Designing an antibody against ribosomal protein L25/Ctc

The target is 50S ribosomal protein L25/general stress protein Ctc from Clostridium, possibly just one domain of it: MKIPIKFSGQENLESKRLVLETHITSIELQGDVEKIPESIDIDVSNMNFDNRILLKDISIPKYISVLSDPKALVAIITN

The starting antibody Fv has heavy (H:) and light (L:) chains, each numbered sequentially: VH: QVQLVQSGPEVKKPGTSMKISCKASGFESPLFIFQWVRQARGQRLEWIGWISLNNGNTNYAQKFQERVTITRDMSTSTAYMELSSLRSEDTAVYYCAARALVYKPKEYWGQGTLVTVSS VL: DIQMTQSPSSLSASVGDRVTITCRASQSISKSLNWYQQKPGRAPKLLIYAASTLQSGVPSRFSGSGSGTDFTLTISSLQPEDFATYYCQQYFSDPWTFGQGTKLEIK

A model of the two together, with the target as the first chain:
């Protein structure tokens, strides 16, 4: 089951002349349908240049299996 | 259940250092950011700095820049804050706080650590 | 540093009252504002982040509004457990400064 990754706090980045560069916009999860979230929400407001988010860095419930590569780049902060 | 547990209270002499631990337990996923905040009696909350558990990046308030070091241990989900060259005005309750960034995020605070600096 | 100024510094109110607390930033912080509740001897509790987003588990009588420099926390119908000190905090730029606090007391 693929669910979207939603980002917030991008206005903090824009004020620093930084850009959120997204590489993955959804992730595939397997598990109990009632425990799979409708979206993965990531707050980037406190991130800075060259901070990276890998798939393994995203907080996923332990009962849910991630079917994607844990080392895949989800997003990076650039200028 | 989910909690942040800080190390116990400390009594220190001026000019020495202190180091507080903050261990996250009961979390099912890694935390991204720990912040450290202090509060002297009757005073406002004062932000000290943060550390990203993700990559170890830190940022400190300028007031503390020369005296504070924040570190982390990813294997135990623990953050540490060390403050050197202690003065009597450093007497305060020191808090850590952390927030998981995905799926019903909640912010959690440690119980606080009283540090008393007196001669 | 971005200074955060709360108003009022204290107020007295009765159970059931509608209470409004304001917070002003010395420069624009967009929507990067937290509201905290703190009771004596306890750690702060996050109520609202991103100026208006209610933290999970916080009662719906709490609401936040504002963007830029002027922000408001509203409690629509005050309950006995709401008597506490309230702080705003900006997280737009380092350091993440707090307001001086607003003490809400029972009338």
């Amino acid at each position: 089951m693929k669910i979207p990754i939603k980002f917030s706090g991008q206005e903090n980045l824009e004020s620093k002349r930084l850009v959120l560069e997204t590489h993955i916009t959804s992730i595939e999860l397997q598990g109990d349908v009632e425990k799979i979230p409708e979206s993965i929400d990531i707050d980037v407001s406190n991130m800075n240049f060259d901070n990276r988010i890998l798939l393994k860095d995203i907080s996923i419930p332990k009962y849910i299996s991630v079917l994607s590569d844990p080392k895949a780049l989800v997003a990076i902060i650039t200028n | 259940q989910v909690q942040l547990v800080q190390s116990g209270p400390e009594v220190k002499k001026p000019g020495t250092s202190m180091k507080i631990s903050c261990k996250a337990s009961g979390f099912e996923s890694p935390l991204f950011i720990f912040q450290w905040v202090r509060q002297a009696r009757g005073q406002r909350l004062e932000w000290i700095g943060w550390i990203s558990l993700n990559n170890g990046n830190t940022n400190y308030a300028q007031k503390f820049q020369e005296r504070v070091t924040i570190t982390r241990d990813m294997s135990t989900s623990t953050a540490y804050m060390e403050l050197s060259s202690l003065r009597s005005e450093d007497t305060a309750v020191y808090y850590c706080a952390a927030r998981a960034l995905v799926y019903k995020p909640k912010e959690y605070w440690g119980q606080g650590t009283l540090v008393t600096v007196s001669s | 540093d971005i200074q955060m100024t709360q108003s009022p510094s204290s107020l007295s109110a009765s159970v059931g009252d509608r209470v409004t607390i304001t917070c002003r930033a010395s420069q624009s912080i967009s929507k990067s504002l937290n509201w905290y509740q703190q009771k004596p001897g306890r750690a702060p509790k996050l109520l609202i982040y991103a100026a208006s987003t209610l933290q999970s588990g916080v009662p719906s009588r709490f609401s936040g509004s504002g963007s830029g420099t002027d922000f408001t926390l509203t409690i629509s119908s005050l309950q006995p457990e709401d008597f506490a000190t309230y702080y705003c905090q900006q997280y737009f730029s380092d350091p993440w400064t707090f307001g001086q606090g607003t003490k809400l007391e029972i009338k």

Every structure and every effect on binding here is a computer prediction, not a measurement.

Round one combines H:F32M in CDR-H1 with L:F92D in CDR-L3. The starting design has no reliable pose, so neither phenylalanine has a known partner. Swapped in, the pair is predicted to impair binding, and we keep the starting design. The variant has no reliable pose either, leaving no contacts to explain the result.

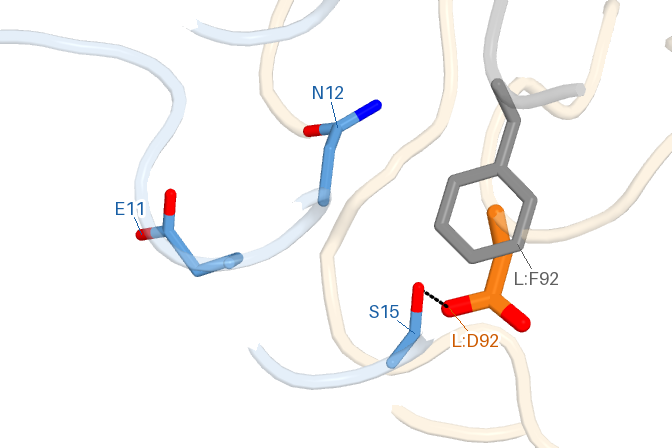
L:F92D beside the target's E11, N12 and S15, with the old side chain gray, the new one orange and target residues blue. In every panel, a dashed line is a polar contact in that particular model; only those that persist from model to model count as bonds in the text.

Round two tries H:R99Y in CDR-H3, where we likewise cannot say what the arginine touches. In the modelled complex this is an affinity-reducing change, and we drop it. A positive charge has given way to an aromatic ring, but the pose remains too uncertain to say why that matters.

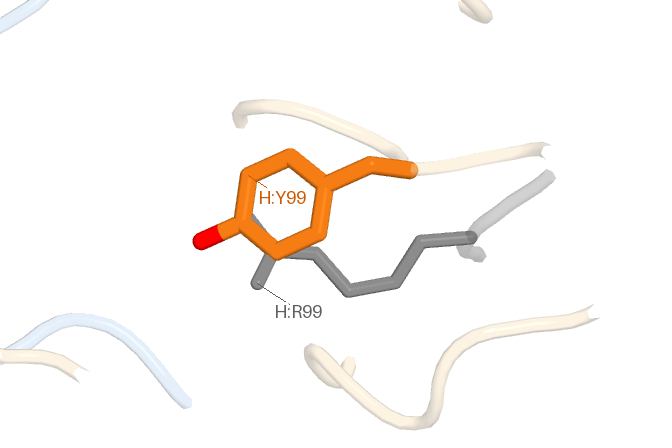
H:R99Y, with the old binder laid onto the new pose and no target residue near enough to draw.

Round three changes two CDR-H3 residues, H:A100E/H:Y103F, neither with established contacts. When these are applied, predicted binding strengthens, and the variant becomes the running best. Now we have a pose to read. H:F103 rests against the target's P37 and I40 and makes a backbone-to-backbone hydrogen bond with its strand residue D41, while H:E100 only grazes the target's S59. Shedding the tyrosine hydroxyl may suit that nonpolar patch, but we cannot divide the credit between the substitutions.

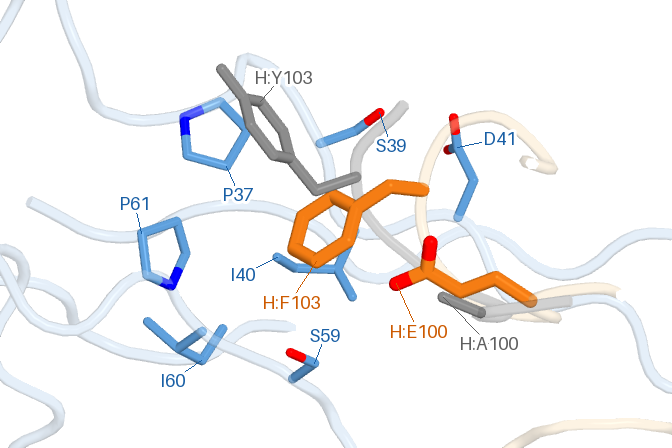
H:A100E/H:Y103F near the target's P37, I40, D41 and S59.

Round four takes us to CDR-L3, where the proline has no lasting contact with the target. Consider L:P95L, which is expected to improve binding greatly, and so joins the running best. The leucine makes no lasting contact either. Instead, L:S32 gains a hydrogen bond to the target's N12, and L:Y91 meets the target's S45 and bonds through its backbone to N46. H:N55 and H:N57 lose contacts with the target's N51. Proline restricts the backbone, so removing it may let the loop settle into a better fit.

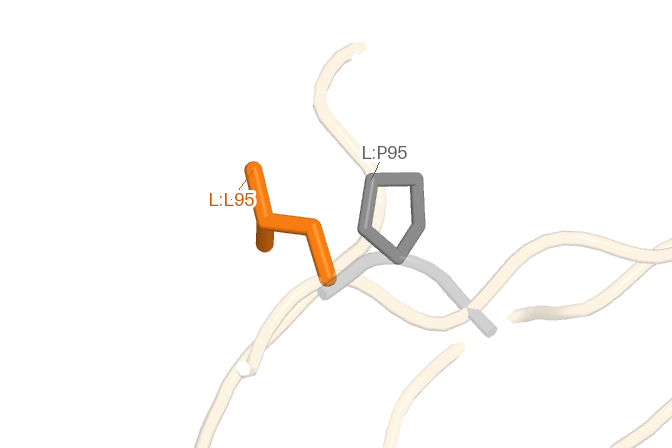
L:P95L, with no target residue close enough to show.

Round five pairs H:E28P in CDR-H1 with H:N54S in CDR-H2. The glutamate lies against the target's K62 in a salt bridge, and the asparagine brushes the target's R52 and D57. Swapped into the running best, the pair boosts predicted binding, and we carry both forward. H:P28 now sits against the target's S59, H:S54 grazes its N51, and L:W96 gains a hydrogen bond to its N46. Perhaps a stiffer CDR-H1 makes up for the lost salt bridge, though neither substitution is tested alone.

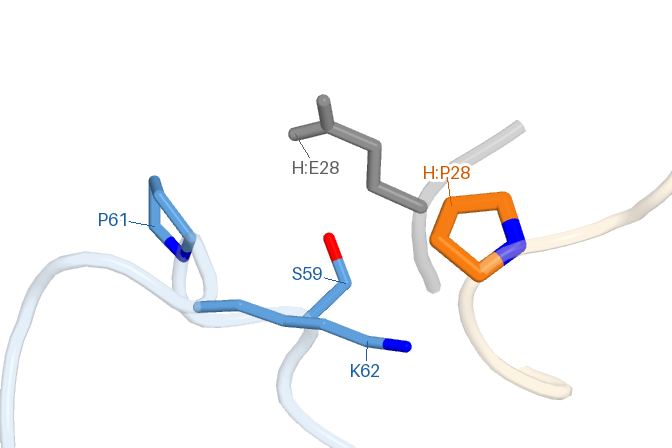
H:E28P with the target's S59, P61 and K62.

Round six is H:N57F/H:R99M. The CDR-H2 asparagine leans on the target's N48, and the arginine by now forms a salt bridge with the target's D43. The variant is computed to reduce affinity sharply, so we set it aside. No dependable pose survives. Methionine cannot supply the charge that pairs with aspartate, which is a plausible cause, although a bulky phenylalanine at a polar site could contribute.

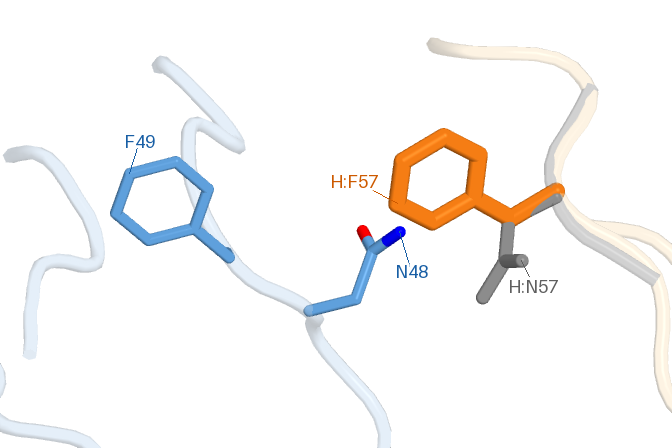
H:N57F near the target's N48 and F49, with the variant laid onto the earlier design's pose.

Round seven tests H:W50N/L:S32T. The CDR-H2 tryptophan lies against the target's N46, and the CDR-L1 serine hydrogen-bonds to the target's N12. With these applied, modelled binding weakens greatly, and the running best stays. H:N50 has no stable contact, while L:T32 merely skims the target's N12 and S45. Losing the broad ring, or the serine's hydrogen bond, could each account for this.

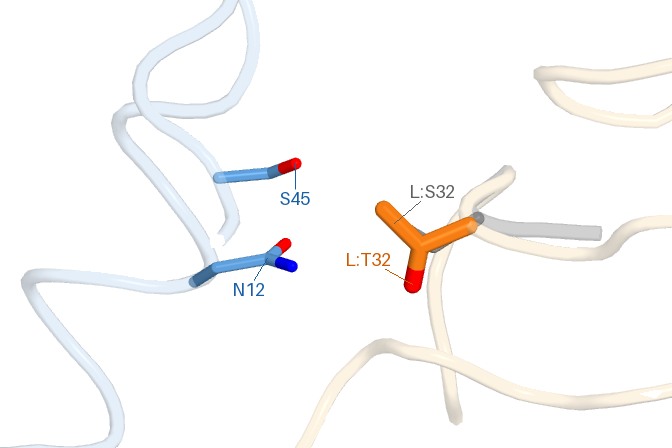
L:S32T beside the target's N12 and S45.

Round eight brings H:L31T/L:F92Y. The CDR-H1 leucine touches the target's D57. The phenylalanine covers E11, N12 and S15 on a target helix, and its backbone hydrogen-bonds to N12. Consider the resulting design, which is predicted to bind far worse and is discarded. H:T31 hardly reaches the target's D57, and L:Y92 retains its contacts only with N12. Both substitutions add a hydroxyl and both lose packing, so either may be responsible.

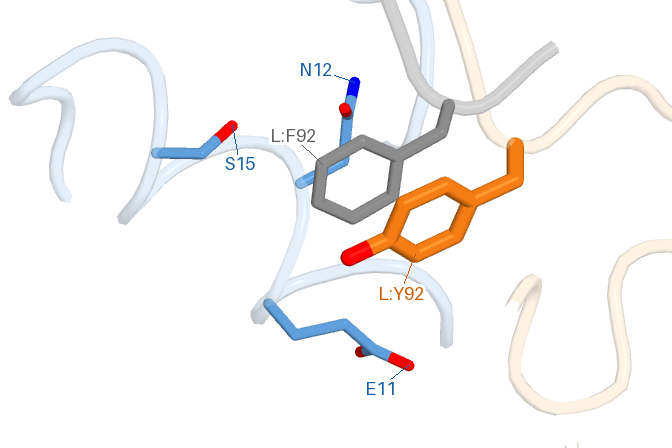
L:F92Y with the target's E11, N12 and S15.

Round nine makes one substitution, H:L101P, in CDR-H3. The leucine presses against the target's strand residue D43, and their backbones share a hydrogen bond. Swapped into the running best, proline severely impairs predicted binding, so leucine stays. A backbone bond persists, but the side-chain packing goes, and H:P28 and H:S29 lose their packing against the target's S59. Proline probably both covers less surface and bends the loop differently. Fresh contacts from H:F103 to the target's I60 and P61 do not compensate.

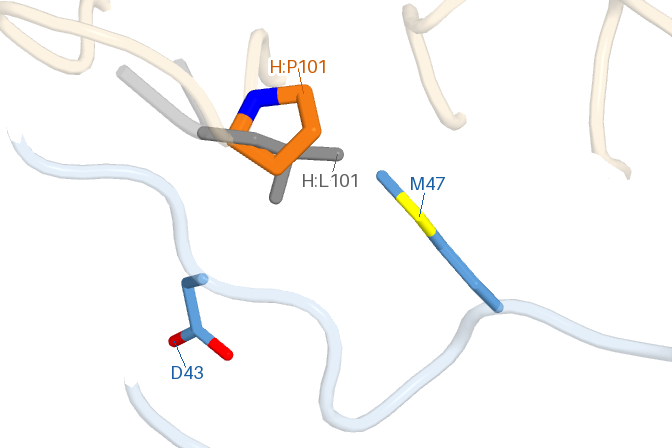
H:L101P near the target's D43 and M47.

Round ten joins H:L31V and H:E100Y. The leucine rests on the target's D57, while the glutamate just brushes the target's S59. In the modelled complex this is a strongly affinity-reducing change, and we leave it behind. Neither new residue holds a contact, and H:P30 also loses the target's D57. Valine, like threonine, is short and branches near the backbone, so it may lack leucine's reach, though the tyrosine could share the blame.

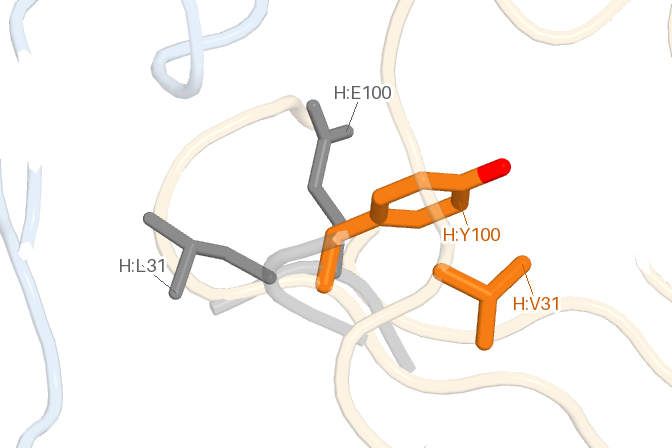
H:L31V/H:E100Y, with the old binder laid onto the new pose and no target residue within drawing range.

Round eleven tries H:S29W in CDR-H1. The serine hydrogen-bonds to the backbone of the target's D57 and nestles against its S59. When tryptophan goes in, contact with the target should weaken, according to the prediction, so we keep serine. The ring still touches the target's S59, but the hydrogen bond disappears, as does H:P28's contact with S59. A small hydroxyl group apparently serves this spot better than bulk.

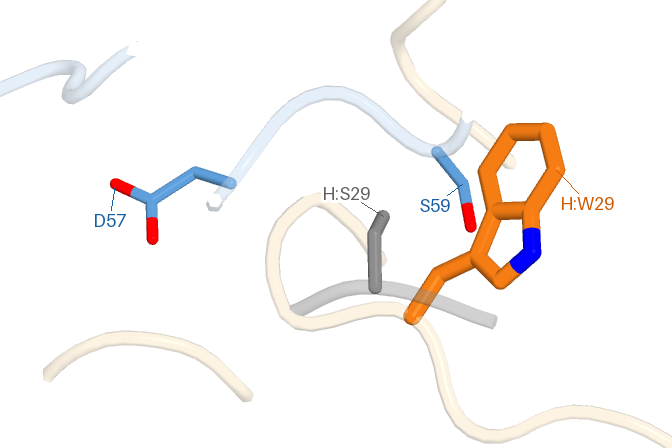
H:S29W beside the target's D57 and S59.

Round twelve is H:P28T/H:F103G. The proline touches the target's S59. The phenylalanine lies across the target's P37, I40 and I58, with its backbone bonded to D41. Consider this pair, which leaves predicted binding about the same and does not replace the running best. H:T28 hydrogen-bonds to the target's S59, H:G103 keeps the backbone bond, and H:V102 now packs against the target's I58. The ring may be dispensable, or these gains may offset its loss. H:N55 and H:N57 also lose contacts with the target's N48, as in several weaker variants, so that loss alone probably explains little.

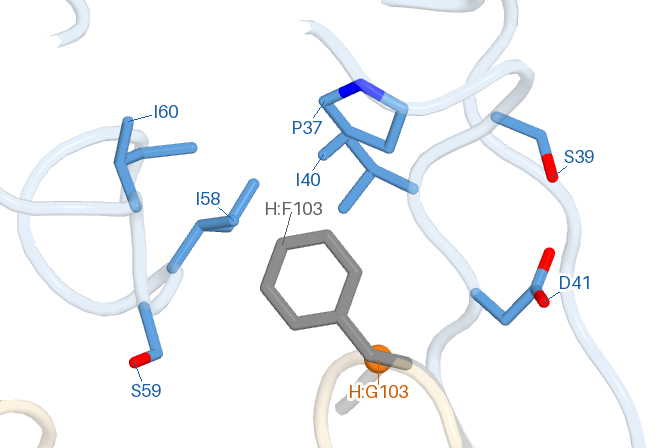
H:F103G near the target's P37, I40, D41 and I58.

Round thirteen applies H:R99Q alone, at the arginine that pairs with the target's D43. Swapped into the running best, it is expected to impair binding severely, and arginine stays. The pose becomes unreliable, as it did with methionine here. Glutamine can donate hydrogen bonds but is shorter and uncharged, which suggests that this site needs arginine's charge and reach. The earlier tyrosine result is consistent with that.

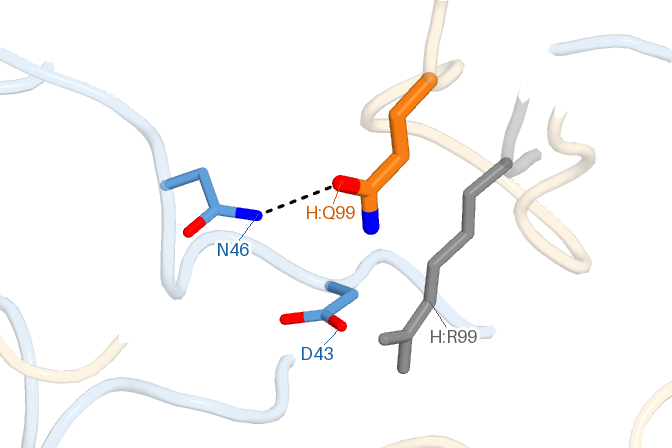
H:R99Q with the target's D43 and N46.

Round fourteen combines H:L31R and L:W96Y. The leucine contacts the target's D57, and the CDR-L3 tryptophan both lies against and hydrogen-bonds to the target's N46. The variant is computed to be strongly affinity-reducing, and we pass over it. We might expect arginine to pair with that aspartate, but no trustworthy pose emerges. Arginine may not fit, or tyrosine may fail to reproduce the tryptophan's geometry.

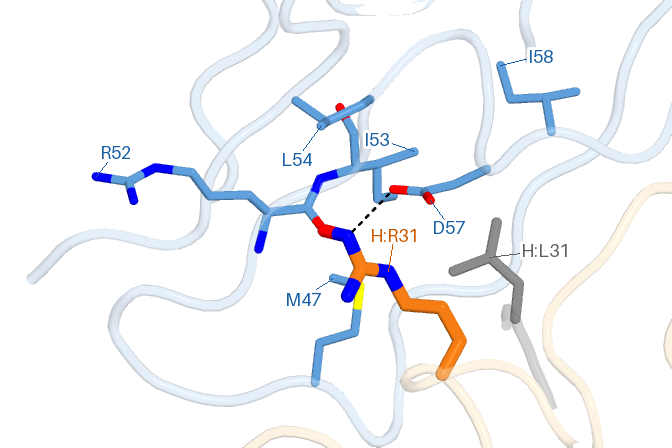
H:L31R among the target's M47, R52, I53, L54, D57 and I58.

Round fifteen tests H:L31E/H:N55R. Again we start from leucine against the target's D57, while the CDR-H2 asparagine hydrogen-bonds to the target's N48 and N51. With both applied, predicted binding weakens greatly, and the running best holds. H:E31 still touches the target's D57, bringing like charges together. H:R55 bonds to the target's N51 and the backbone of R52, but gives up N48. Charge repulsion is a likely contributor, though we cannot separate it from the arginine's effect.

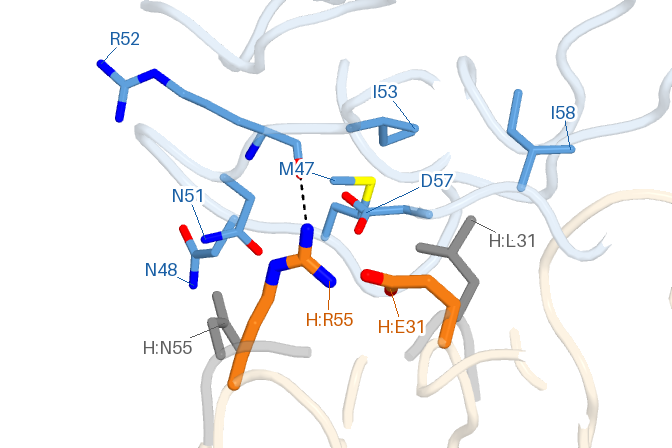
H:L31E/H:N55R near the target's N48, N51, R52 and D57.

Round sixteen pairs H:L31H with H:V102N. The leucine sits on the target's D57, and the CDR-H3 valine lightly touches the target's I40, D41, I42 and I58. Consider this variant, which binds far worse in the prediction and is not kept. The pose shifts. H:H31 meets the target's N51, H:N102 makes a backbone bond with its N46, and H:P28 and H:S29 lose their hold around its D57 and S59. A polar residue beside those isoleucines may favor the shift, as may the loss of leucine.

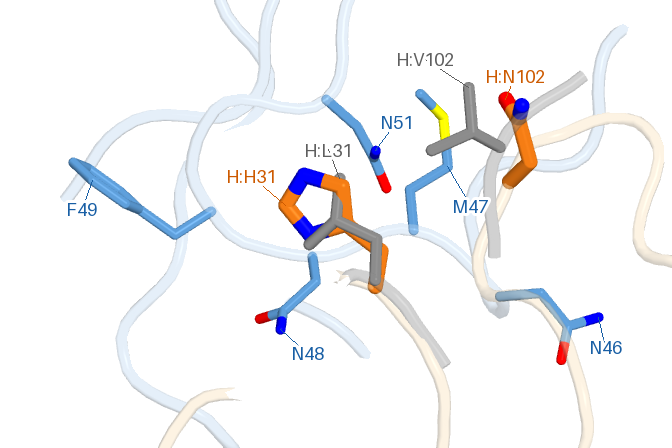
H:L31H/H:V102N near the target's N46 and N51, with the old binder laid onto the new pose.

The best design overall comes from round five and carries H:E28P/H:N54S/H:A100E/H:Y103F/L:P95L. It has a confidently modelled interface and is predicted to bind far better than the start.

Its sequence is: VH: QVQLVQSGPEVKKPGTSMKISCKASGFPSPLFIFQWVRQARGQRLEWIGWISLSNGNTNYAQKFQERVTITRDMSTSTAYMELSSLRSEDTAVYYCAARELVFKPKEYWGQGTLVTVSS VL: DIQMTQSPSSLSASVGDRVTITCRASQSISKSLNWYQQKPGRAPKLLIYAASTLQSGVPSRFSGSGSGTDFTLTISSLQPEDFATYYCQQYFSDLWTFGQGTKLEIK

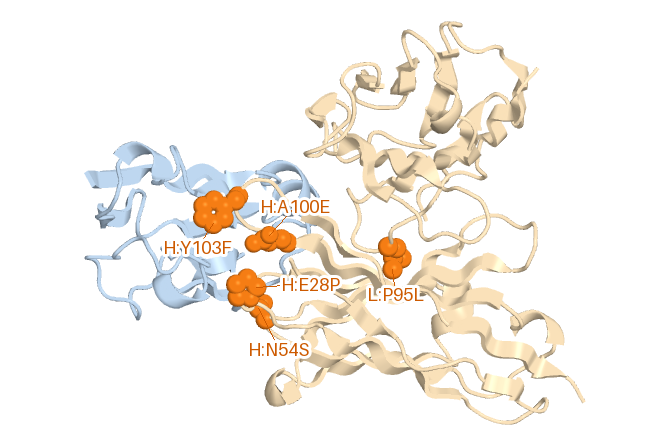
The whole final complex, with the target pale blue, the binder pale orange and side chains that differ from the start as orange spheres.

So what does this target want? Along its D41 to D43 strand, the predictions favor backbone hydrogen bonds from CDR-H3, with arginine at H:99 for the salt bridge and leucine at H:101 for packing. Around the target's D57 and S59, they favor a small hydrogen-bonding serine at H:29, with H:P28, H:P30 and H:L31 packing alongside. Every replacement of H:L31 fares much worse, though always with a second substitution present.

The target's N46 is held by H:W50, L:W96 and neighboring CDR-L3 residues. The helix running from the target's E11 to K16 takes hydrogen bonds from L:S30 and L:S32, packing from L:F92 and a salt bridge from L:D94. The predictions favor keeping these aromatic and polar groups, though the evidence comes from paired substitutions or contacts alone. They also favor leucine over proline at L:95, despite its lack of direct contact, while H:28 and H:103 appear more tolerant, at least when changed together.

Finally, the predictions argue against removing the charge at H:99, putting proline at H:101 or bulk at H:29, and, less certainly, placing a negative charge beside the target's D57 or a polar side chain at H:102.